# Designing a minibinder against an EMAP domain protein

The target was an EMAP domain protein from Haloferacales, and this sequence may represent just one domain of it.

Target sequence: MQMQTRPETETEAEVADTTNESHSESEMTDIDPLTDERIDFEEFEKLDLRVAEIIETEPIEDADKLARVVVDLGIEQRQLVAGIRQLHDLDDIVGETVVVVANLEKAEIFGVESNGMLLAAGADADLLTTREDAEPGTSIQ

The starting binder was a 67-residue minibinder with three helices: GPPPGFNRREWIREFLEEIRPHVREMLREGYSKEEVRNQVRIVFPLVSRADLEELDRLIEELERELQ

A model of the two together, with the target as the first chain:
Amino acid sequence: MQMQTRPETETEAEVADTTNESHSESEMTDIDPLTDERIDFEEFEKLDLRVAEIIETEPIEDADKLARVVVDLGIEQRQLVAGIRQLHDLDDIVGETVVVVANLEKAEIFGVESNGMLLAAGADADLLTTREDAEPGTSIQ
Amino acid sequence: GPPPGFNRREWIREFLEEIRPHVREMLREGYSKEEVRNQVRIVFPLVSRADLEELDRLIEELERELQ
Repeated sequence: MQMQTRPETETEAEVADTTNESHSESEMTDIDPLTDERIDFEEFEKLDLRVAEIIETEPIEDADKLARVVVDLGIEQRQLVAGIRQLHDLDDIVGETVVVVANLEKAEIFGVESNGMLLAAGADADLLTTREDAEPGTSIQ
Repeated sequence: GPPPGFNRREWIREFLEEIRPHVREMLREGYSKEEVRNQVRIVFPLVSRADLEELDRLIEELERELQ
């Protein structure tokens, strides 16, 4: 018998919740539990979230999974690096309305600077957008 | 979406191998493990704890190589 025990949460509901289809062997859920820690609104306000439009994409040489993405933020254009290559057709996403963190620290990889961050959901990099193609530069809360 | 037959674990592993030289150079230049982790996360969606653990293992392996 293995002596090692894995931590378990308190379990009175485990019967009701264990029947979901997400238990297939080929699918490990990547969804972590929600964070218990609270932040105040002032901390949230530190993020400069903006609507943007993708105006150019380019594969990054020597990086099969990275793309250089230029976005229009309304008052200026920004270059980003994003791991969306192979998850999206780069030509097909030009013109898409997206969401960007405009004030994230800069990064550099393979000689390409990233100034901001494109927001996407989950392992498939499903791009966050607006339902009505809000104008580039529009603030988000 | 991803092509048919997409394997996320393999995709992450391939990415980490692609960036190994970049991570090595950052560490050689004096970036901390935390700084490297943040720089990678800015450009690549490491969305789960398991993904982050794989990155951490790469960084720790390279730190040992540079000692």

The site combined target strand residues, including V81, A107 and I109, with surrounding loops bearing K65, L66, G83, L87 and F110. The binder met it mainly through helix 1, helix 2 and the loop after helix 2.

All structures and effects on binding described here were computed, and none was tested in a laboratory. At each step, a script made substitutions in the best design so far. Substituted residues always belong to the binder, and the partners they touch belong to the target.

## Step 1: H22N/F44N/E63R

H22, in helix 1, touched target I109 and hydrogen-bonded to the E108 backbone. Loop residue F44 rested on G83, while E63, in helix 3, had no lasting partner. The binder bearing H22N/F44N/E63R was predicted to stick about as well as the starting design, which was retained.

N22 touched I109 and F110 and bonded to the F110 backbone instead. N44 still met G83, and R63 found no partner. Trading one backbone bond for another may have changed little.

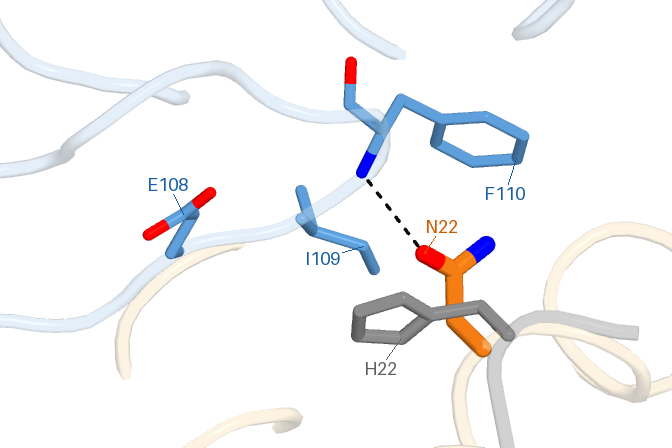
H22N near target E108, I109 and F110, with the old side chain gray, the new one orange and target residues blue. Dashes in these pictures mark polar contacts in a single prediction; the text counts only contacts that most of the models share.

## Step 2: V43M

V43, in helix 2, sat against target V81 and I109 and made a backbone-to-backbone hydrogen bond with G83. Next to the starting design, the V43M variant was predicted to bind worse and was dropped.

Methionine kept the bond and the I109 contact but lost V81. Compact valine probably fitted this hydrophobic patch better than a long, flexible chain.

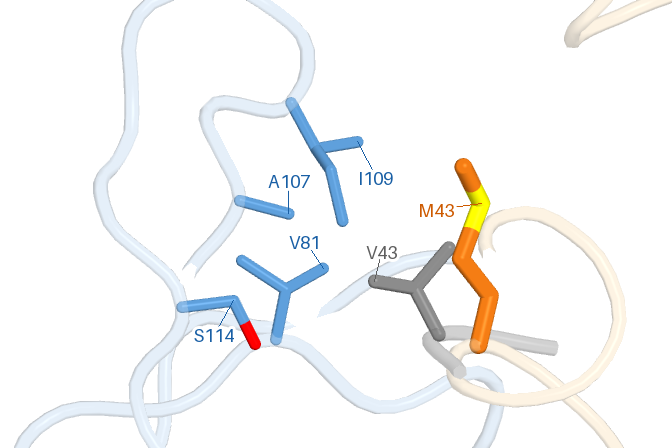
V43M near target V81, A107 and I109.

## Step 3: V43I/P45S/E63R

Besides V43 on its hydrophobic patch and the partnerless E63, this step changed loop residue P45, which touched target G83. With V43I/P45S/E63R, the modelled binder bound less readily, so it was discarded.

I43 reached L66 and A107 as well as V81 and I109, but lost the G83 bond. Neither S45 nor R63 held a contact. The extra bulk at 43 may have displaced the backbone, though its effect was not isolated.

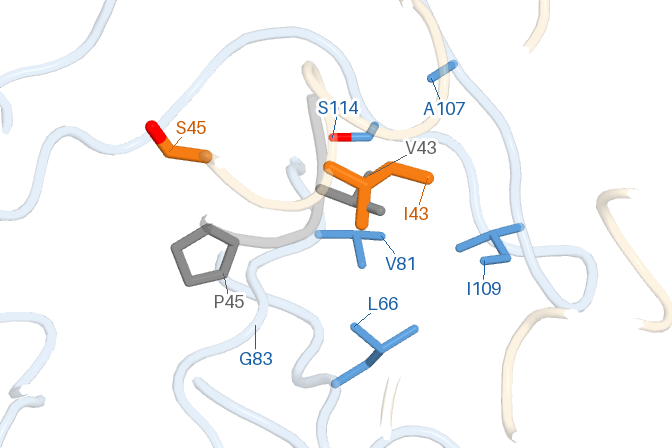
V43I and P45S near target L66, V81, G83 and I109.

## Step 4: N38E/V43F/L52Y

N38, in helix 2, grazed target E105, V43 lay on V81 and I109, and L52, in helix 3, had no regular partner. The predicted effect of N38E/V43F/L52Y was much weaker binding, and the set was rejected.

F43 kept valine's contacts and added A107, while E38 and Y52 made none that lasted. Binder Q39 lost its hold on target K106 and A107, suggesting that the ring crowded a neighbor.

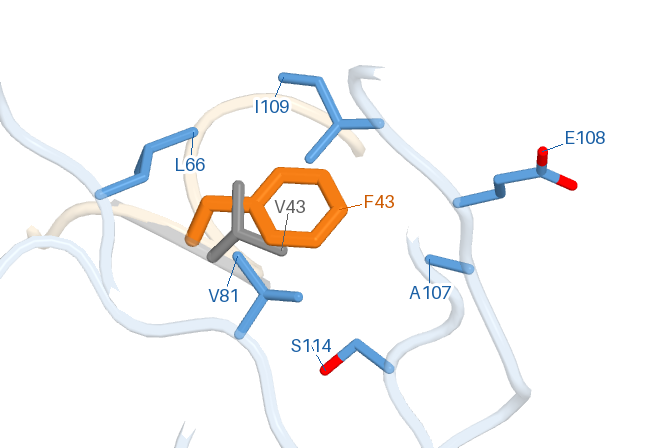
V43F near target V81, A107 and I109.

## Step 5: W11Y/H22N/P45W

W11, in helix 1, touched target K65 and L87 and hydrogen-bonded to Q86. H22 engaged E108 and I109, and P45 met only G83. The W11Y/H22N/P45W variant was predicted to gain affinity and became the best design so far.

Y11 kept K65 and L87 but lost the Q86 bond, and N22 again bonded to the F110 backbone. W45 spread across I84, L118, A120 and A125. Covering that hydrophobic surface was a plausible source of the gain, but all three substitutions were carried forward without being separated.

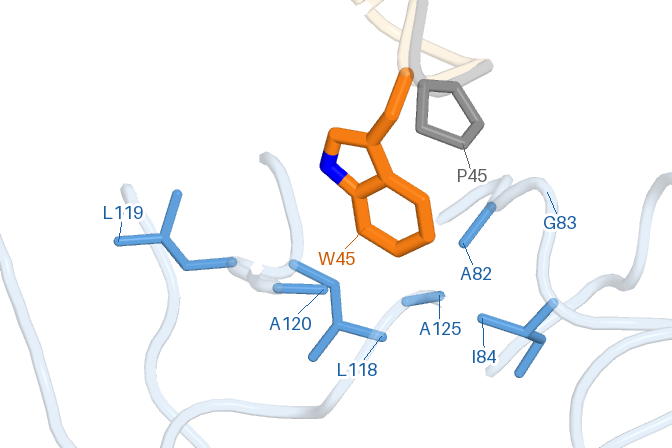
P45W near target I84, L118, A120 and A125.

## Step 6: E63R

E63 had no persistent contact with the target. In the prediction, E63R alone rendered the binder far less potent, and it was not kept.

R63 also lacked a partner, yet binder R8 lost target A123 and binder I19 lost F110. The contacts did not explain how a distant charge reversal cost so much, particularly when the set containing it in step 1 was neutral.

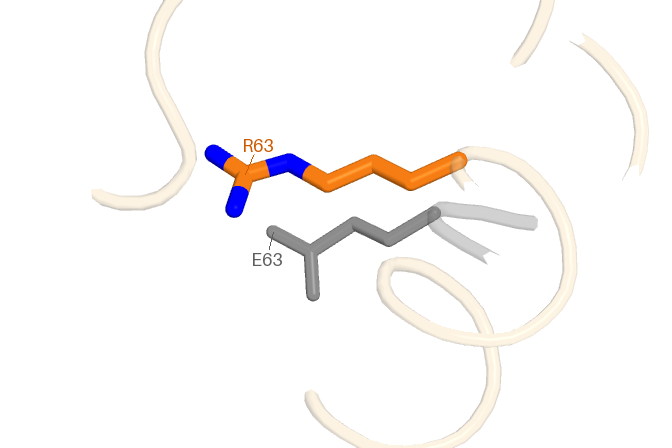
E63R, with no target residue close enough to draw.

## Step 7: F15L/V43F/F44K

F15, in helix 1, lay against target K65 and L66, V43 against V81 and I109, and F44 against G83. The binder bearing F15L/V43F/F44K was predicted to stick far worse than the best design so far and was set aside.

It had no reliable bound arrangement, so new contacts could not be read. V43F was again a suspect, as was the loss of two existing aromatic rings.

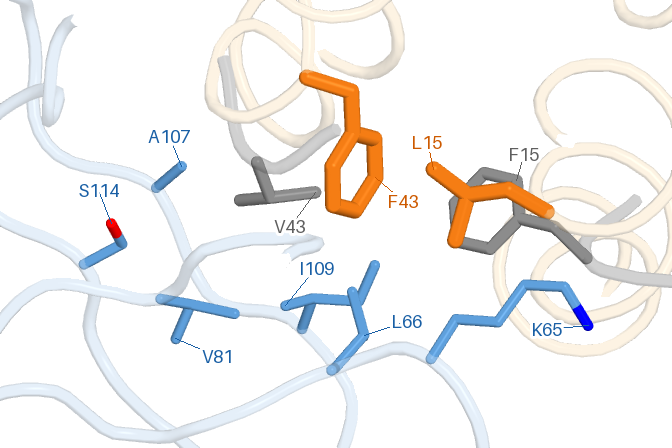
V43F and F15L near target K65, L66, V81 and I109.

## Step 8: E25R

E25, in helix 1, made no consistent contact with the target. Next to the best design so far, the E25R variant was predicted to bind better, and it took over that role.

R25 only brushed F110, while binder Y11 gained a bond to the target G83 backbone. A positive charge may have suited this acidic target, though the direct contact explained little.

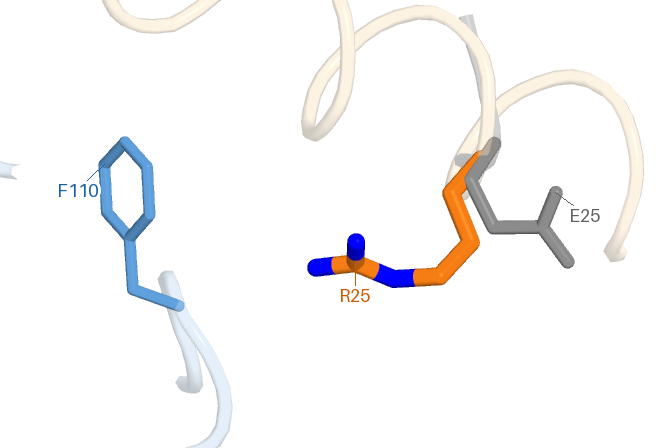
E25R near target F110.

## Step 9: E18I

E18, in helix 1, touched target A63, D64 and F110 and hydrogen-bonded to the D64 backbone, despite lying near that residue's negative charge. With E18I, the modelled binder bound much less readily, so glutamate stayed.

Isoleucine kept only A63 and F110. Its side chain cannot hydrogen-bond, and the lost bond apparently outweighed any relief from charge repulsion.

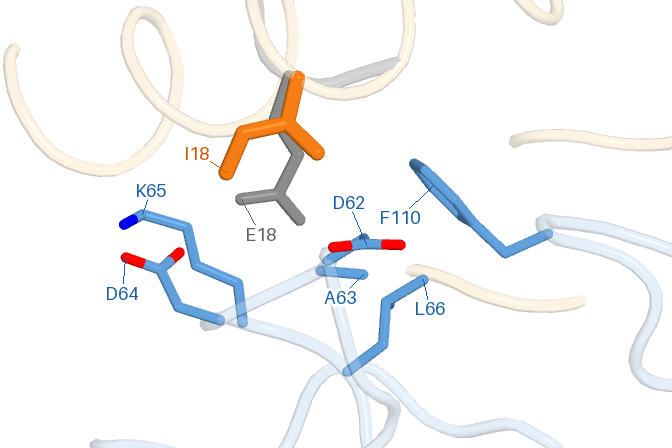
E18I near target A63, D64 and F110.

## Step 10: R8I/Y11W/Q39W

R8, in helix 1, touched target A123. Y11 met K65, Q86 and L87 and bonded to G83. Q39, in helix 2, touched A107 and bonded to the K106 and E108 backbones. The computed effect of R8I/Y11W/Q39W was much weaker binding, and the set was dropped.

I8 kept A123, W11 bonded to Q86 instead of G83, and W39 touched I109 but kept only the E108 bond. The binder shifted, and its N22 lost the F110 bond. Tryptophan may have been too bulky at 39.

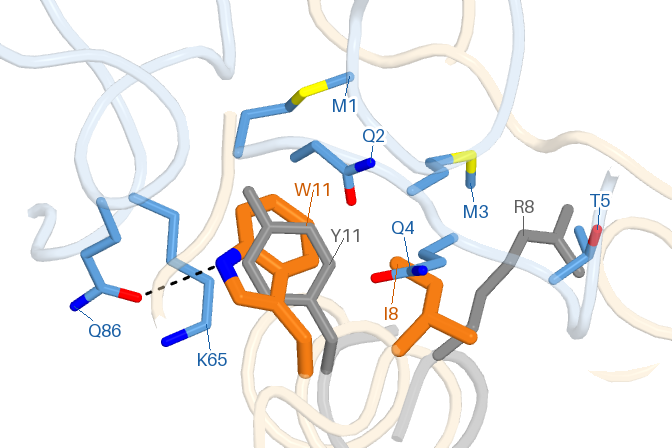
Y11W and R8I with target K65, Q86 and residues M1 to T5.

## Step 11: R41S

R41, in helix 2, made only glancing contact with target M117. The R41S variant was predicted to lose a great deal of affinity and was rejected.

Serine grazed M117 too, but binder W45 lost a hydrogen bond it had been making to the target L118 backbone. Arginine may have supported the neighboring loop, although its own target contacts did not explain the loss.

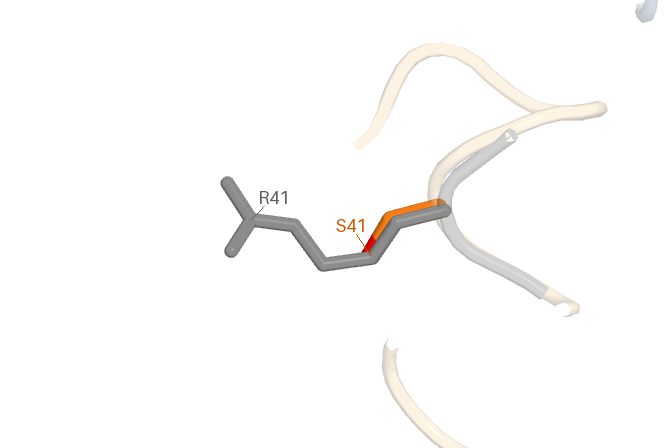
R41S, with no target residue near enough to show.

## Step 12: N22V/V43M/S48Y

N22 held target I109 and F110, V43 sat on V81 and I109, and loop residue S48 skimmed D32. N22V/V43M/S48Y rendered the binder far less potent in the prediction and was discarded.

No dependable binding position emerged. V43M had already been unfavorable alone, and valine at 22 could not supply asparagine's side-chain hydrogen bond, so both may have contributed.

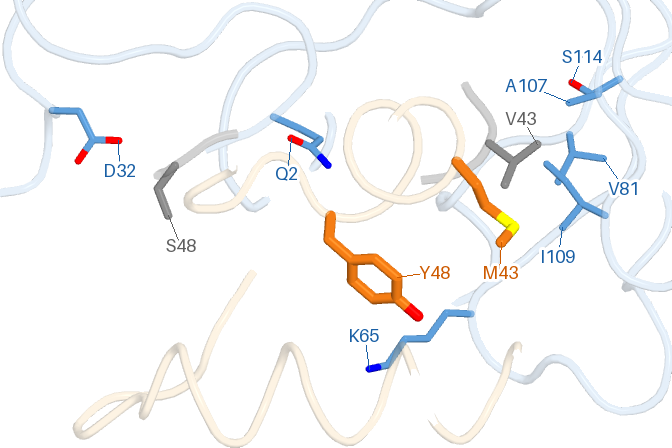
V43M and S48Y near target D32, V81 and I109.

## Step 13: R8L/N38A/I42L

R8 touched target A123, N38 grazed E105, and I42, in helix 2, lay across L104, E105 and A107. The binder bearing R8L/N38A/I42L was predicted to stick far worse and was not kept.

L8 retained A123, but both A38 and L42 lost E105, and the bond from binder W45 to target L118 disappeared again. Leucine's different branching may have fitted less well, though no variant tested it alone.

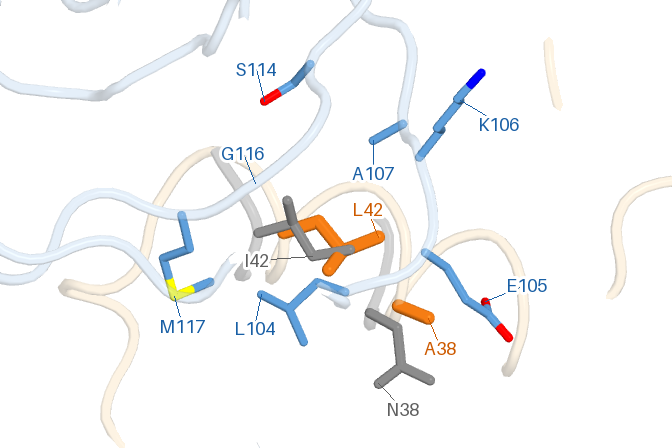
I42L and N38A near target L104, E105 and A107.

## Step 14: F44N/L46I/S48D

In the loop after helix 2, F44 rested on target G83, L46 had no stable partner, and S48 skimmed D32. The F44N/L46I/S48D variant was predicted to bind about as well as the best design so far, which stayed in place.

N44 lightly touched K65, L66 and G83, I46 found no partner, and D48 brought a negative charge near D32. The ring at 44 seemed dispensable, while repulsion at 48 could have masked a benefit.

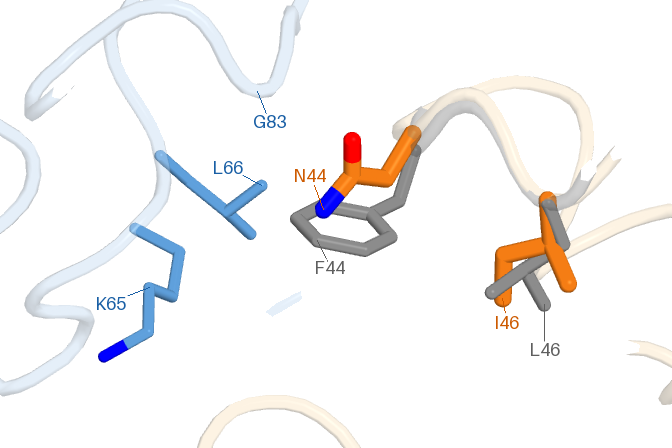
F44N and L46I near target K65, L66 and G83.

## Step 15: G1L

G1, at the binder's N-terminus, brushed target L87. With G1L, the modelled binder bound much as before, and the substitution was not adopted.

L1 made a backbone-to-backbone hydrogen bond with L87. A bond at a chain end may pay little, because pinning a mobile segment costs entropy.

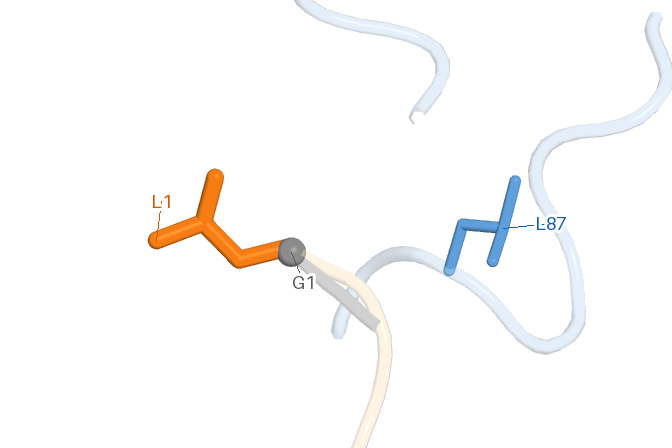
G1L near target L87.

## Step 16: P2R/Q39F/W45F

P2 touched target D124, and Q39 bonded to the K106 and E108 backbones. W45 covered A82, I84, L118, A120 and A125 and bonded to L118. The predicted effect of P2R/Q39F/W45F was much weaker binding, so the set was dropped.

R2 formed a salt bridge with D124. F39 lay on A107, E108 and I109 without either bond, and F45 lost A82 and L118. Phenylalanine lacks the polar groups of glutamine and tryptophan, and the salt bridge apparently could not compensate.

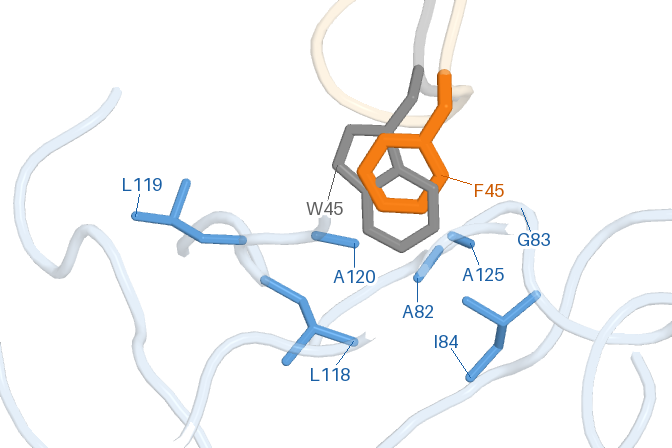
W45F near target I84, L118, A120 and A125.

## Step 17: F44N/L46I/D51E

F44 touched target G83, while L46 and the helix 3 residue D51 had no lasting partners. The F44N/L46I/D51E variant was predicted to gain affinity and became the best design so far.

N44 settled against L66 and G83, while I46 and E51 stayed out of steady contact. Binder R8 regained a bond to the target A123 backbone, and binder V47 also reached A123. The difference from step 14 could have come from keeping S48, adding E51, or both.

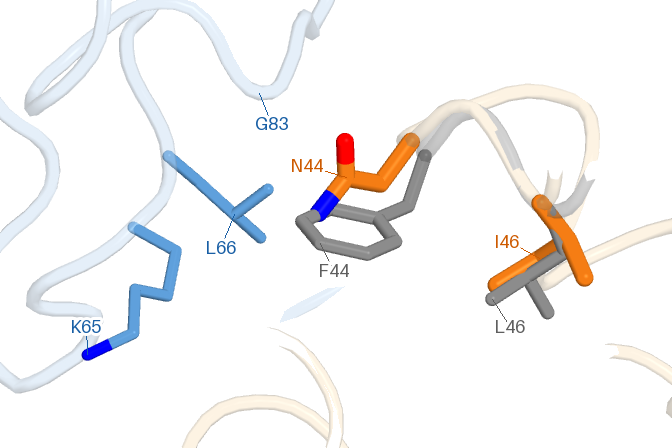
F44N and L46I beside target K65, L66 and G83.

## Step 18: Y11R

Y11 lay against target K65 and bonded to the G83 backbone. Y11R rendered the binder far less potent in the prediction, so tyrosine stayed.

R11 bonded to the K65, G83 and R85 backbones and touched L87, but binder R8 and V47 lost their added interactions with target A123. A positive charge near target K65 and R85 may have been costly, and arginine lacks the ring that tyrosine and tryptophan share.

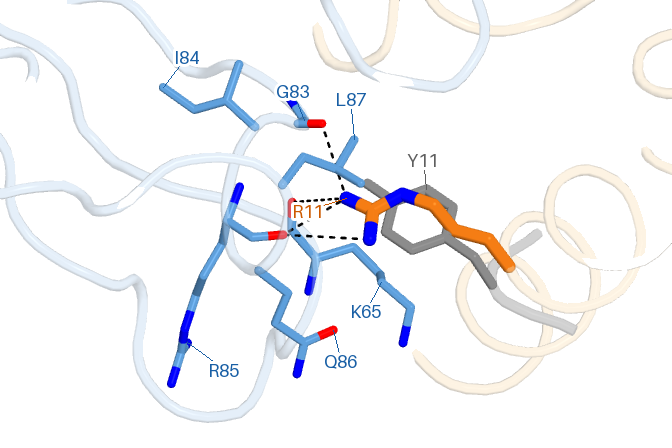
Y11R near target K65, G83, R85 and L87.

## The resulting design

The best design overall came from step 17 and carried W11Y/H22N/E25R/F44N/P45W/L46I/D51E. It was predicted to bind far better than the start, with a confidently modelled interface.

Final sequence: GPPPGFNRREYIREFLEEIRPNVRRMLREGYSKEEVRNQVRIVNWIVSRAELEELDRLIEELERELQ

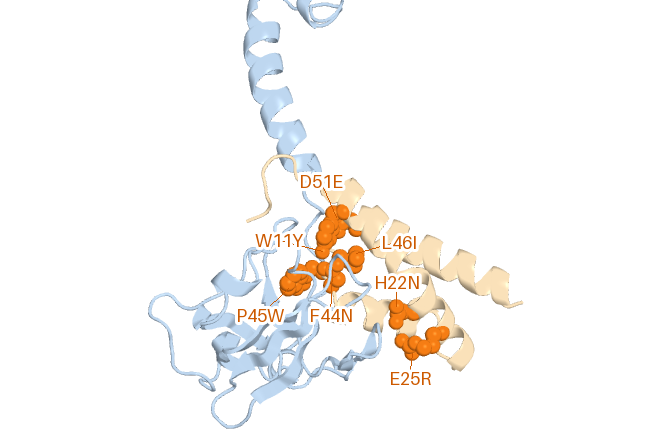
The final complex, with the target pale blue, the binder pale orange and side chains that differ from the start as orange spheres.

## What this target wants from a binder

The predictions favored a compact valine at binder position 43, against target V81 and I109, and a broad tryptophan at 45, over I84, L118, A120 and A125. Binder F15 and I42 supplied further hydrophobic contact, and position 11 favored an aromatic ring beside target K65, which also formed a salt bridge with binder E14.

Around these, the predictions favored polar side chains able to bond to the target's backbone: binder E18 to D64, N22 to F110, and Q39 to K106 and E108. The evidence for positions 15, 22, 39, 42 and 45 came only from grouped substitutions. Binder R25, R41 and E63 were also preferred, despite having little or no direct contact.

The predictions argued against enlarging V43, putting arginine at 11, or replacing those backbone-bonding side chains with hydrophobic ones. Extra contacts alone were a poor guide, since several variants gained them while losing predicted affinity.